# Two Helices Against MraZ: A Case Study in Interface Chemistry

The target was the transcriptional regulator MraZ from *Coxiella burnetii*.

Target sequence: MFRGLNPIAVDAKGRIAIPARYREPIESEADGILVVTIDTEERCLLIYTHPQWEQIEQKLENLPSYHPASRRIQRLLIGHATEVELDRSGRILIPPVLREYAGLGSMVMLVGQGKKFELWGKSQWETAREDWLAEELPKGDDLPPELRSLSL

Starting binder: GMSEDEELERLQRRVERQFRREEIAWLRAKIEELKEMIREAERRGSSPEFIAQLMRFLFRLERMLRSVEAQ

Every structure and every effect on binding described here was computed by a structure prediction model, not measured.

## The first turns of helix 1

The substitutions E4Q and L8W, near the start of the binder's first helix, yielded a binder that, compared to the reference, was predicted to grip the target about as firmly. E4 had formed salt bridges with target K13 and R15; the uncharged Q4 merely grazed R91. L8 had rested on R91, whereas W8 covered D11, A17 and R91. The broader aromatic contact may have offset the lost charge pairing. The starting binder remained the reference.

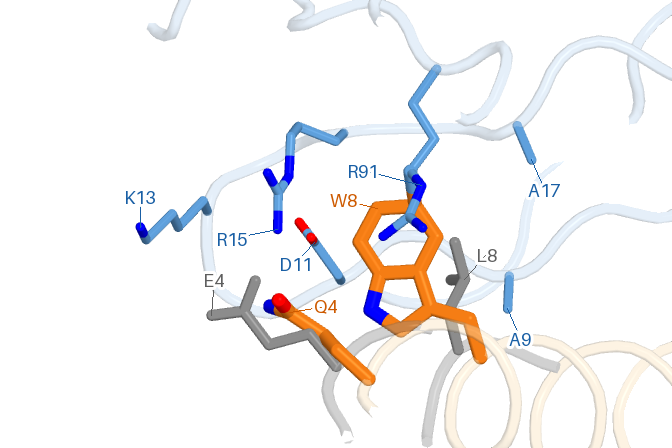
Substitutions L8W and E4Q, with old side chains in gray, new ones in orange and target residues A9, D11, K13, R15, A17 and R91 in blue. Only one of the repeated predictions is pictured each time, with dashes for its possible hydrogen bonds; the description keeps to bonds found in a majority of the models.

## Helix 2 and the P138 loop

Introducing E42K, F50Y and F57V gave a predicted improvement in binding. Position 42, late in helix 1, had no steady target contact before or after. On helix 2, F50 had lain against target P138, K139 and G140; Y50 kept P138 and G140 and reached D141. V57 held E136 and L137 but gave up L133 and P138. Elsewhere, binder L34 gained L137 and L61 gained L133, while M37 lost L137. Tyrosine's hydroxyl may suit the polar edge of this loop better than phenylalanine, but the three changes were not separated. This design became the reference.

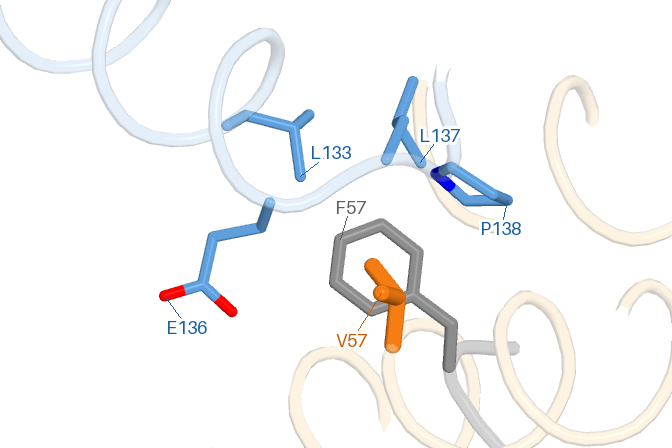
Substitution F57V, with target residues L133, E136, L137 and P138.

## The middle of helix 1

The E22N, E23K variant was predicted to engage the target far less strongly than the reference did. In the reference, E22 paired with target K122, although it also sat near the like-charged E126, and E23 only brushed R129. The variant had no reliably predicted placement, so its new contacts cannot be read. Asparagine cannot supply the charge that paired with K122, and a lysine at 23 would face R129 with like charge; either could have contributed. The reference stood.

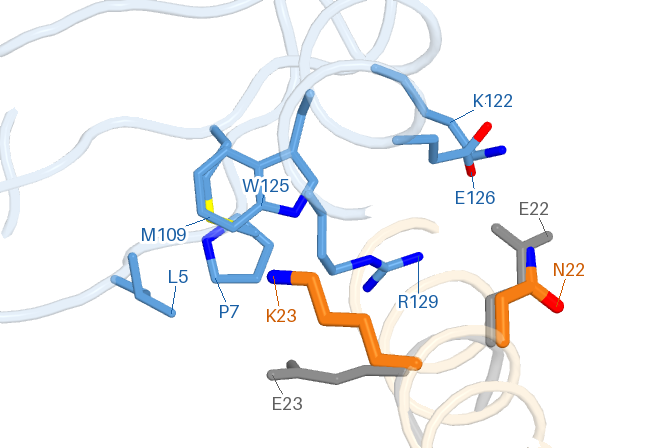
Substitutions E22N and E23K, laid onto the earlier design's pose, with target residues L5, P7, M109, K122, W125, E126 and R129.

For L11F, E23R and Q53A, the predicted direction of binding was steeply downward. L11 had touched target A9 from helix 1, E23 had brushed R129, and Q53 on helix 2 had rested on P138. No trustworthy arrangement of the variant emerged. Arginine at 23 would set like charge near R129, a plausible penalty, though the larger F11 and the shortened A53 were changed at the same time. The reference was kept.

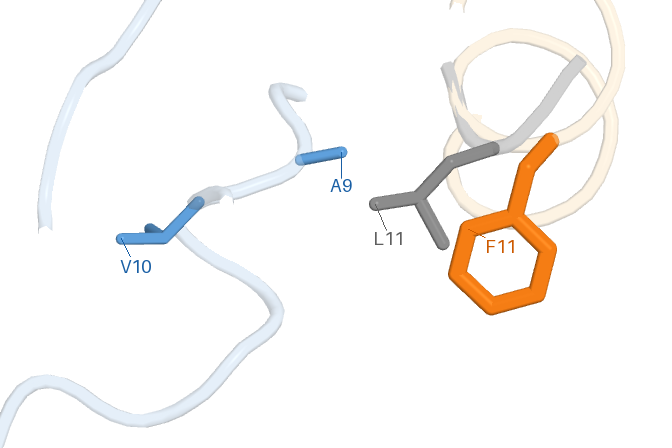
Substitution L11F, laid onto the earlier design's pose, with target residues A9 and V10.

With E23W as the only change, binding was expected to stay about level with the reference. W23 made fuller contact with target R129 than E23 had, but binder L34, further along the same helix, lost its contact with L137. The gain and the loss may have roughly cancelled. The reference was unchanged.

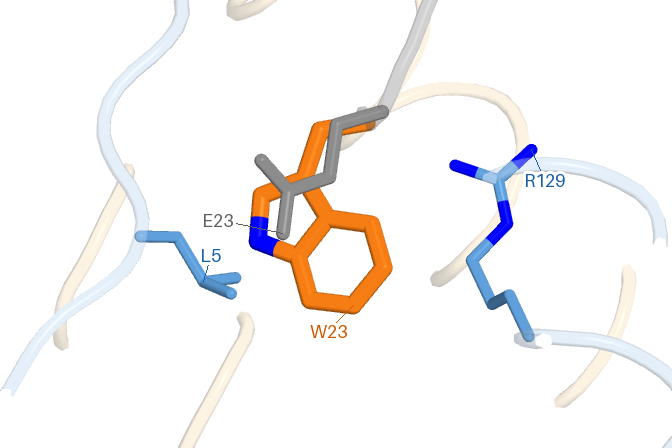
Substitution E23W, with target residues L5 and R129.

## The connecting loop and helix 2

S46Y, L54D and R60M together yielded a binder that, compared to the reference, was predicted to grip the target less firmly. In the loop between the helices, S46 had hydrogen-bonded with target D141; Y46 found no steady partner. On helix 2, D54 still lay against P138, as L54 had. R60 had paired with E136, while M60 scarcely reached L133. Loss of that charge pair is a likely contributor, since methionine is uncharged, but the trio cannot be untangled. The reference stayed in place.

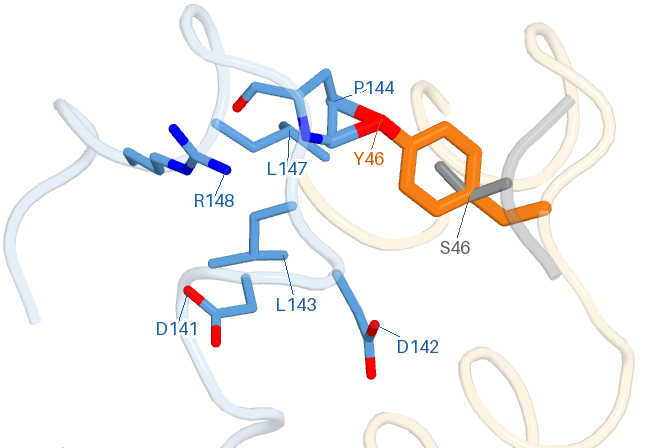
Substitution S46Y, with target residues D141, D142, L143, P144, L147 and R148.

Introducing F19L, E23K and L54M gave a large predicted decline in binding. F19, midway along helix 1, had spread over target P7, M107, V108, M109 and K122. E23 had brushed R129, and L54 had rested on P138. The altered complex could not be placed with confidence. Leucine is smaller than phenylalanine and lacks its aromatic ring, so it may have filled this broad site poorly, but the companion changes leave that unproven. The variant was set aside.

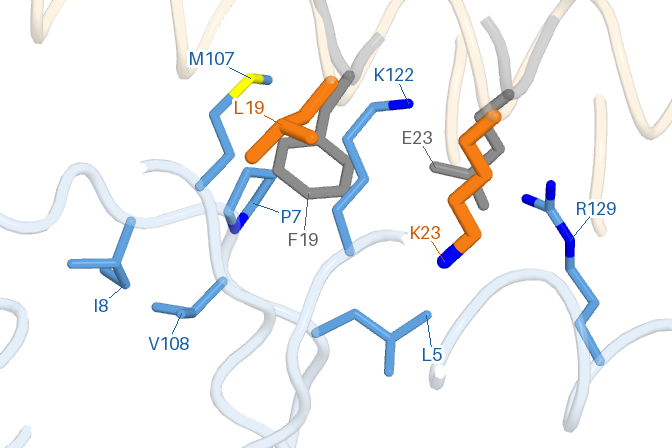
Substitutions F19L and E23K, laid onto the earlier design's pose, with target residues L5, P7, I8, M107, V108, K122 and R129.

## Helix 1 along the A9 strand

The Q12L, L54A variant was predicted to engage the target more strongly than the reference did. Q12 had hydrogen-bonded to the backbone of target P7 and A9; L12 instead made nonpolar contact with A9. On helix 2, the smaller A54 still touched P138. The binder also shifted its position: E16 now met I8 and A9 and hydrogen-bonded to the backbone of A9, while E4 lost R15, and D5 and L8 lost R91. The new E16 contacts may have outweighed those losses, but neither substitution can be credited alone. This design became the reference.

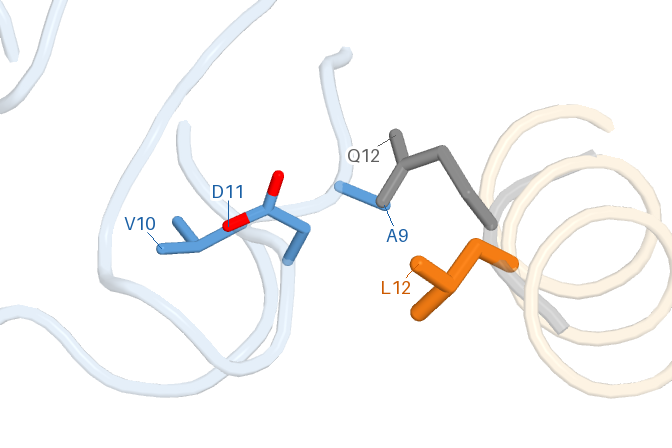
Substitution Q12L, with the old binder laid onto the new pose and target residues A9, V10 and D11.

For L11G, the predicted direction of binding was upward. Since the shift in position, L11 on helix 1 had made no steady target contact, and G11 made none either. The one recorded gain was distant: Y50 on helix 2 met target D141. The contacts do not explain why removing this side chain should help, particularly as glycine usually loosens a helix. The variant became the reference.

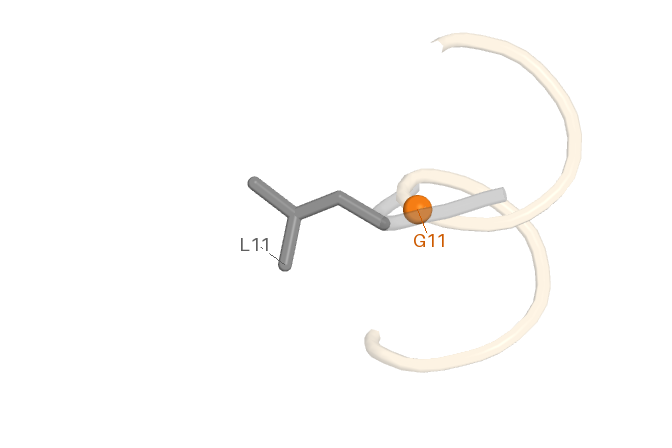
Substitution L11G, with no target residue close enough to be drawn.

## The far half of helix 2

With D5E, V57L and S67E in place, binding was expected to fall far below that of the reference. Position 5, in helix 1, lacked a steady contact in both versions. On helix 2, V57 had met target E136 and L137, whereas L57 met L133. S67 had hydrogen-bonded to the backbone of L5; the longer, charged E67 made no steady contact. The binder shifted, and L12 lost D11, E23 lost R129 and K30 lost L133. Glutamate's size and charge may have suited the site near L5 poorly, though the changes came together. The reference held.

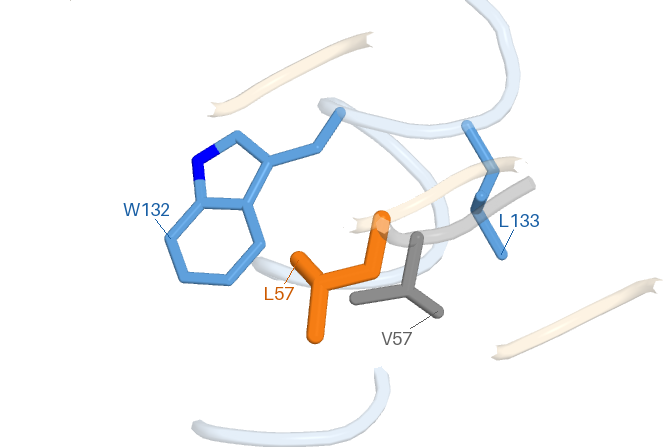
Substitution V57L, with the old binder laid onto the new pose and target residues W132 and L133.

K30D and M64K together yielded a binder that, compared to the reference, was predicted to grip the target far less firmly. K30 on helix 1 had lain along target L133, and M64 on helix 2 had contacted L5, W125 and W132. The variant settled into no dependable position. A charged lysine at 64 probably suits that largely nonpolar group less well than methionine, but D30 may also have contributed. The reference was retained.

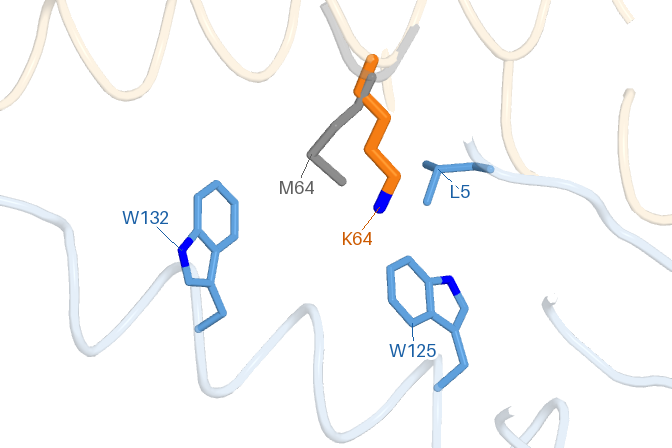
Substitution M64K, laid onto the earlier design's pose, with target residues L5, W125 and W132.

## Around R129 and K122

Introducing E23Y gave a large predicted decline in binding. By this stage E23 on helix 1 contacted target M109, W125 and R129, with a hydrogen bond to W125 and a salt bridge to R129. Y23 kept contact with all three and added L5, but both polar links were gone. R60 gained a salt bridge with E136, while L12 lost D11 and M64 lost W125. Here the substitution stood alone, and the likeliest reason is that neutral tyrosine cannot replace glutamate's charge opposite R129. The reference remained.

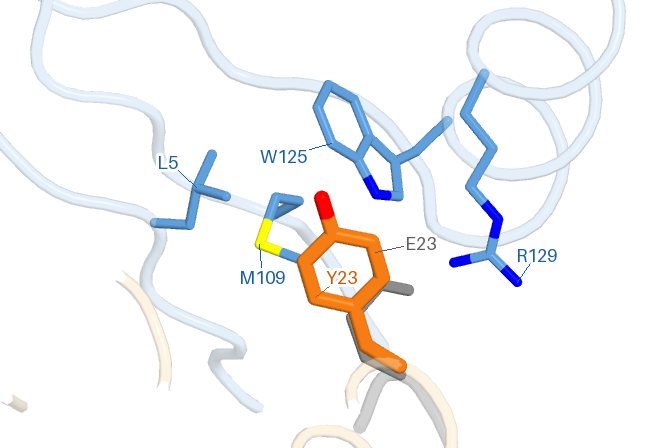
Substitution E23Y, with target residues L5, M109, W125 and R129.

The F19V, K30E, Q71N variant was predicted to engage the target far less strongly than the reference did. F19 had covered target P7, M107, M109 and K122; K30 had lain along L133; and Q71, in the C-terminal tail, had rested on R21. No placement could be trusted after the changes. Valine offers much less surface than phenylalanine, a plausible weakness at 19, but the other two substitutions prevent a firm assignment. The variant was not adopted.

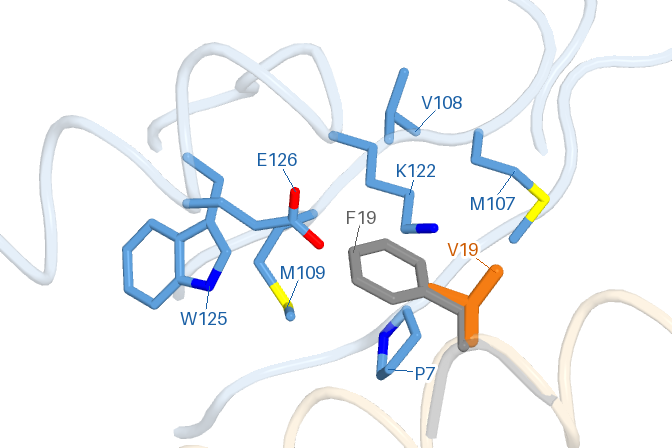
Substitution F19V, laid onto the earlier design's pose, with target residues P7, M107, V108, M109, K122, W125 and E126.

## Helix 1 and the loop together

For L12Q, E23W and S46K, the predicted direction of binding was downward. Q12 hydrogen-bonded to the backbone of target P7 and A9, replacing L12's contacts with A9 and D11. W23 kept W125 and R129 but lost M109 and both polar links. K46, in the loop, only grazed D142, as S46 had grazed D141. The binder shifted: E4 regained R15 and V15 gained P7 and I8, but E16 lost I8 and A9. The loss of charge at 23 may have contributed, as tryptophan is neutral. The reference was kept.

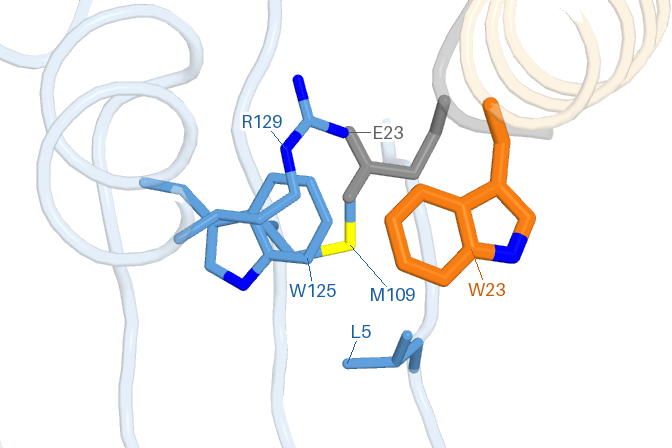
Substitution E23W, with target residues L5, M109, W125 and R129.

With S46K, Y50W and R60K introduced, binding was expected to stay about level with the reference. K46 formed a salt bridge with target D142. On helix 2, W50 kept P138 but lost D141, and K60 still lay against W132, as R60 had. Binder M37 lost P138. The new charge pair may have compensated for contacts lost elsewhere. The reference did not change.

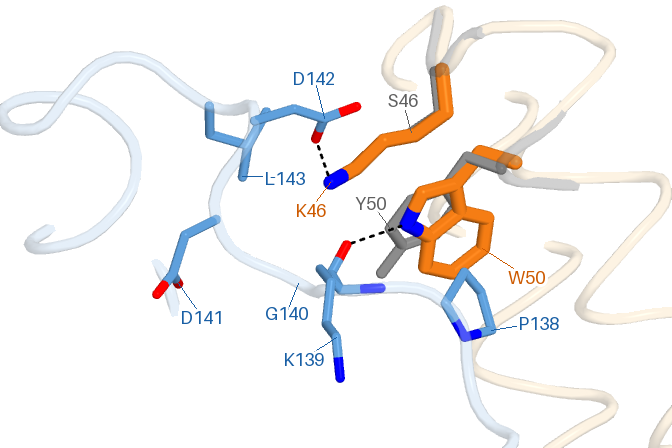
Substitutions Y50W and S46K, with target residues P138, K139, G140, D141, D142 and L143.

## The nonpolar faces of both helices

The single substitution L61Q yielded a binder that, compared to the reference, was predicted to grip the target far less firmly. L61, on helix 2, had lain against target W132. With glutamine there, the complex had no confident arrangement. The polar side chain was probably a poor substitute for leucine beside this large aromatic residue. The reference stood.

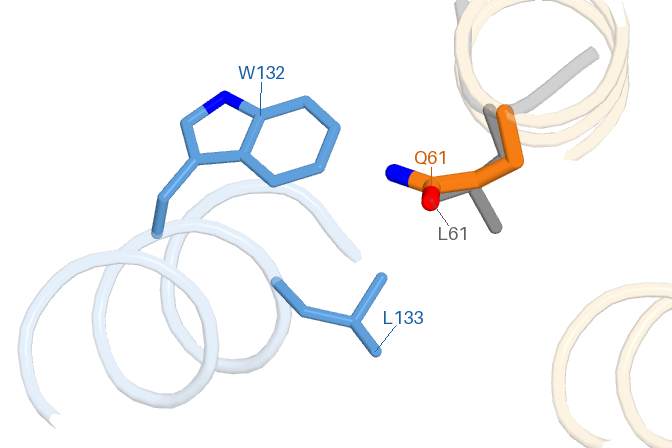
Substitution L61Q, laid onto the earlier design's pose, with target residues W132 and L133.

Introducing F19E, K30M and Y50F gave a large predicted decline in binding. F19 had covered target P7, M107, M109 and K122, K30 had met L133, and Y50 had met P138 and D141. The variant's position could not be predicted reliably. A charged glutamate among P7, M107 and M109 is a likely liability, but its share cannot be separated from that of M30 and F50. The reference was retained.

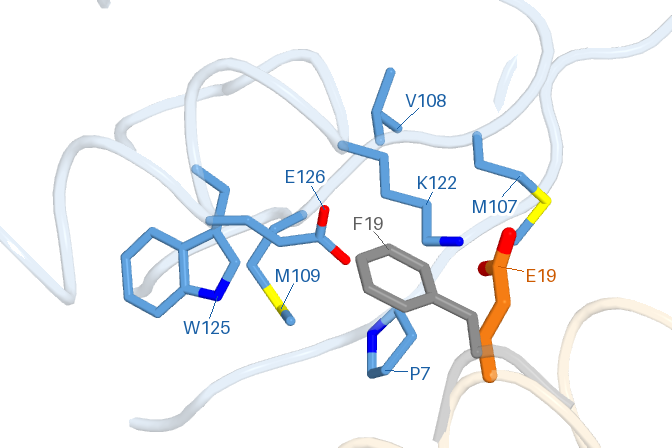
Substitution F19E, laid onto the earlier design's pose, with target residues P7, M107, V108, M109, K122, W125 and E126.

The E16M variant was predicted to engage the target far less strongly than the reference did. E16, on helix 1, had touched target I8 and A9 and hydrogen-bonded to the backbone of A9. With methionine, no credible placement was found. Methionine's nonpolar side chain could not be expected to replace that hydrogen bond, which may account for the decline. The variant was discarded.

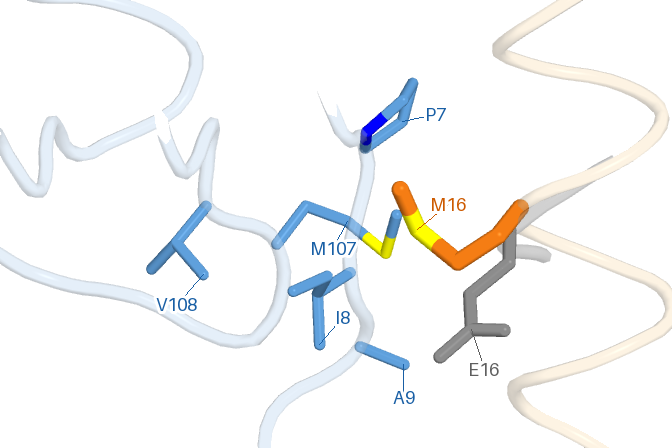
Substitution E16M, laid onto the earlier design's pose, with target residues P7, I8, A9, M107 and V108.

For E22Q and L34F, the predicted direction of binding was steeply downward. E22 had paired with target K122 while lying near E126, and L34 had rested on L137, both from helix 1. The changed complex again lacked a confident pose. Glutamine is neutral and cannot maintain the salt bridge, but the bulkier F34 may have mattered too. The reference stood.

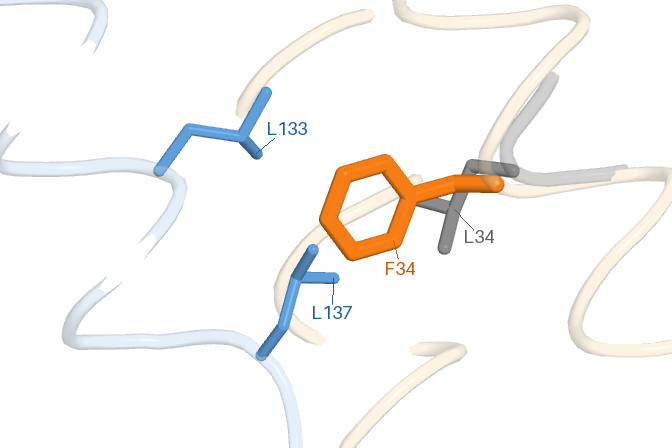
Substitution L34F, laid onto the earlier design's pose, with target residues L133 and L137.

The best design was therefore the one carrying E42K, F50Y, F57V, Q12L, L54A and L11G, predicted to bind far better than the starting binder.

Best design: GMSEDEELERGLRRVERQFRREEIAWLRAKIEELKEMIREAKRRGSSPEYIAQAMRVLFRLERMLRSVEAQ

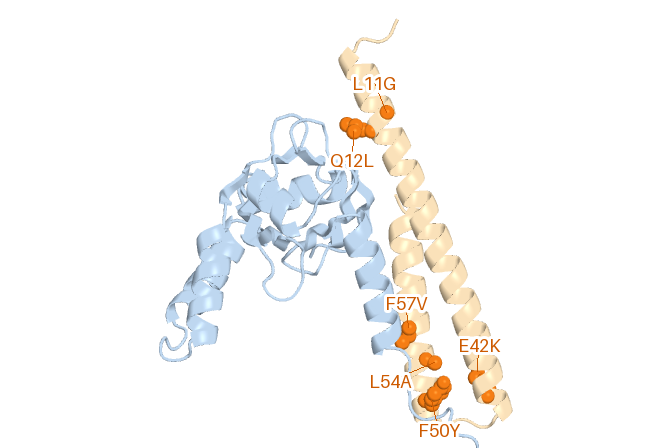
The whole complex, with the target in pale blue, the binder in pale orange and the side chains that differ from the start as orange spheres.

## What this target wants from a binder

The predictions favor a first helix that combines a nonpolar surface with well-placed acids. Position 19 appears to need a broad aromatic side chain against target P7, M107 and M109: leucine, valine and glutamate all accompanied large declines, though always with other changes. Glutamate is favored at 16, where methionine failed alone, and at 22, opposite K122, where both neutral replacements failed in company. At 23, glutamate is favored once it pairs with R129. Tryptophan was neutral there before that pairing formed, but tyrosine was costly afterward. Lysine and arginine at 23 appeared only in failing combinations and are best avoided.

On the second helix, the predictions favor nonpolar side chains at 61, beside W132, and at 64, beside L5, W125 and W132. The case is clearer at 61, where glutamine was tested alone. Tyrosine at 50 and valine at 57 suit the P138 region, and a small alanine suffices at 54, but all three arrived in combinations. Serine at 67, bonded to the backbone of L5, looks worth keeping.

Leucine at 12 is favored alongside the E16 contacts, again without isolated proof. The loop at 46 may accept lysine near D142, with no clear gain. The benefit of glycine at 11 remains unexplained, and is a reminder that contacts alone do not account for every prediction.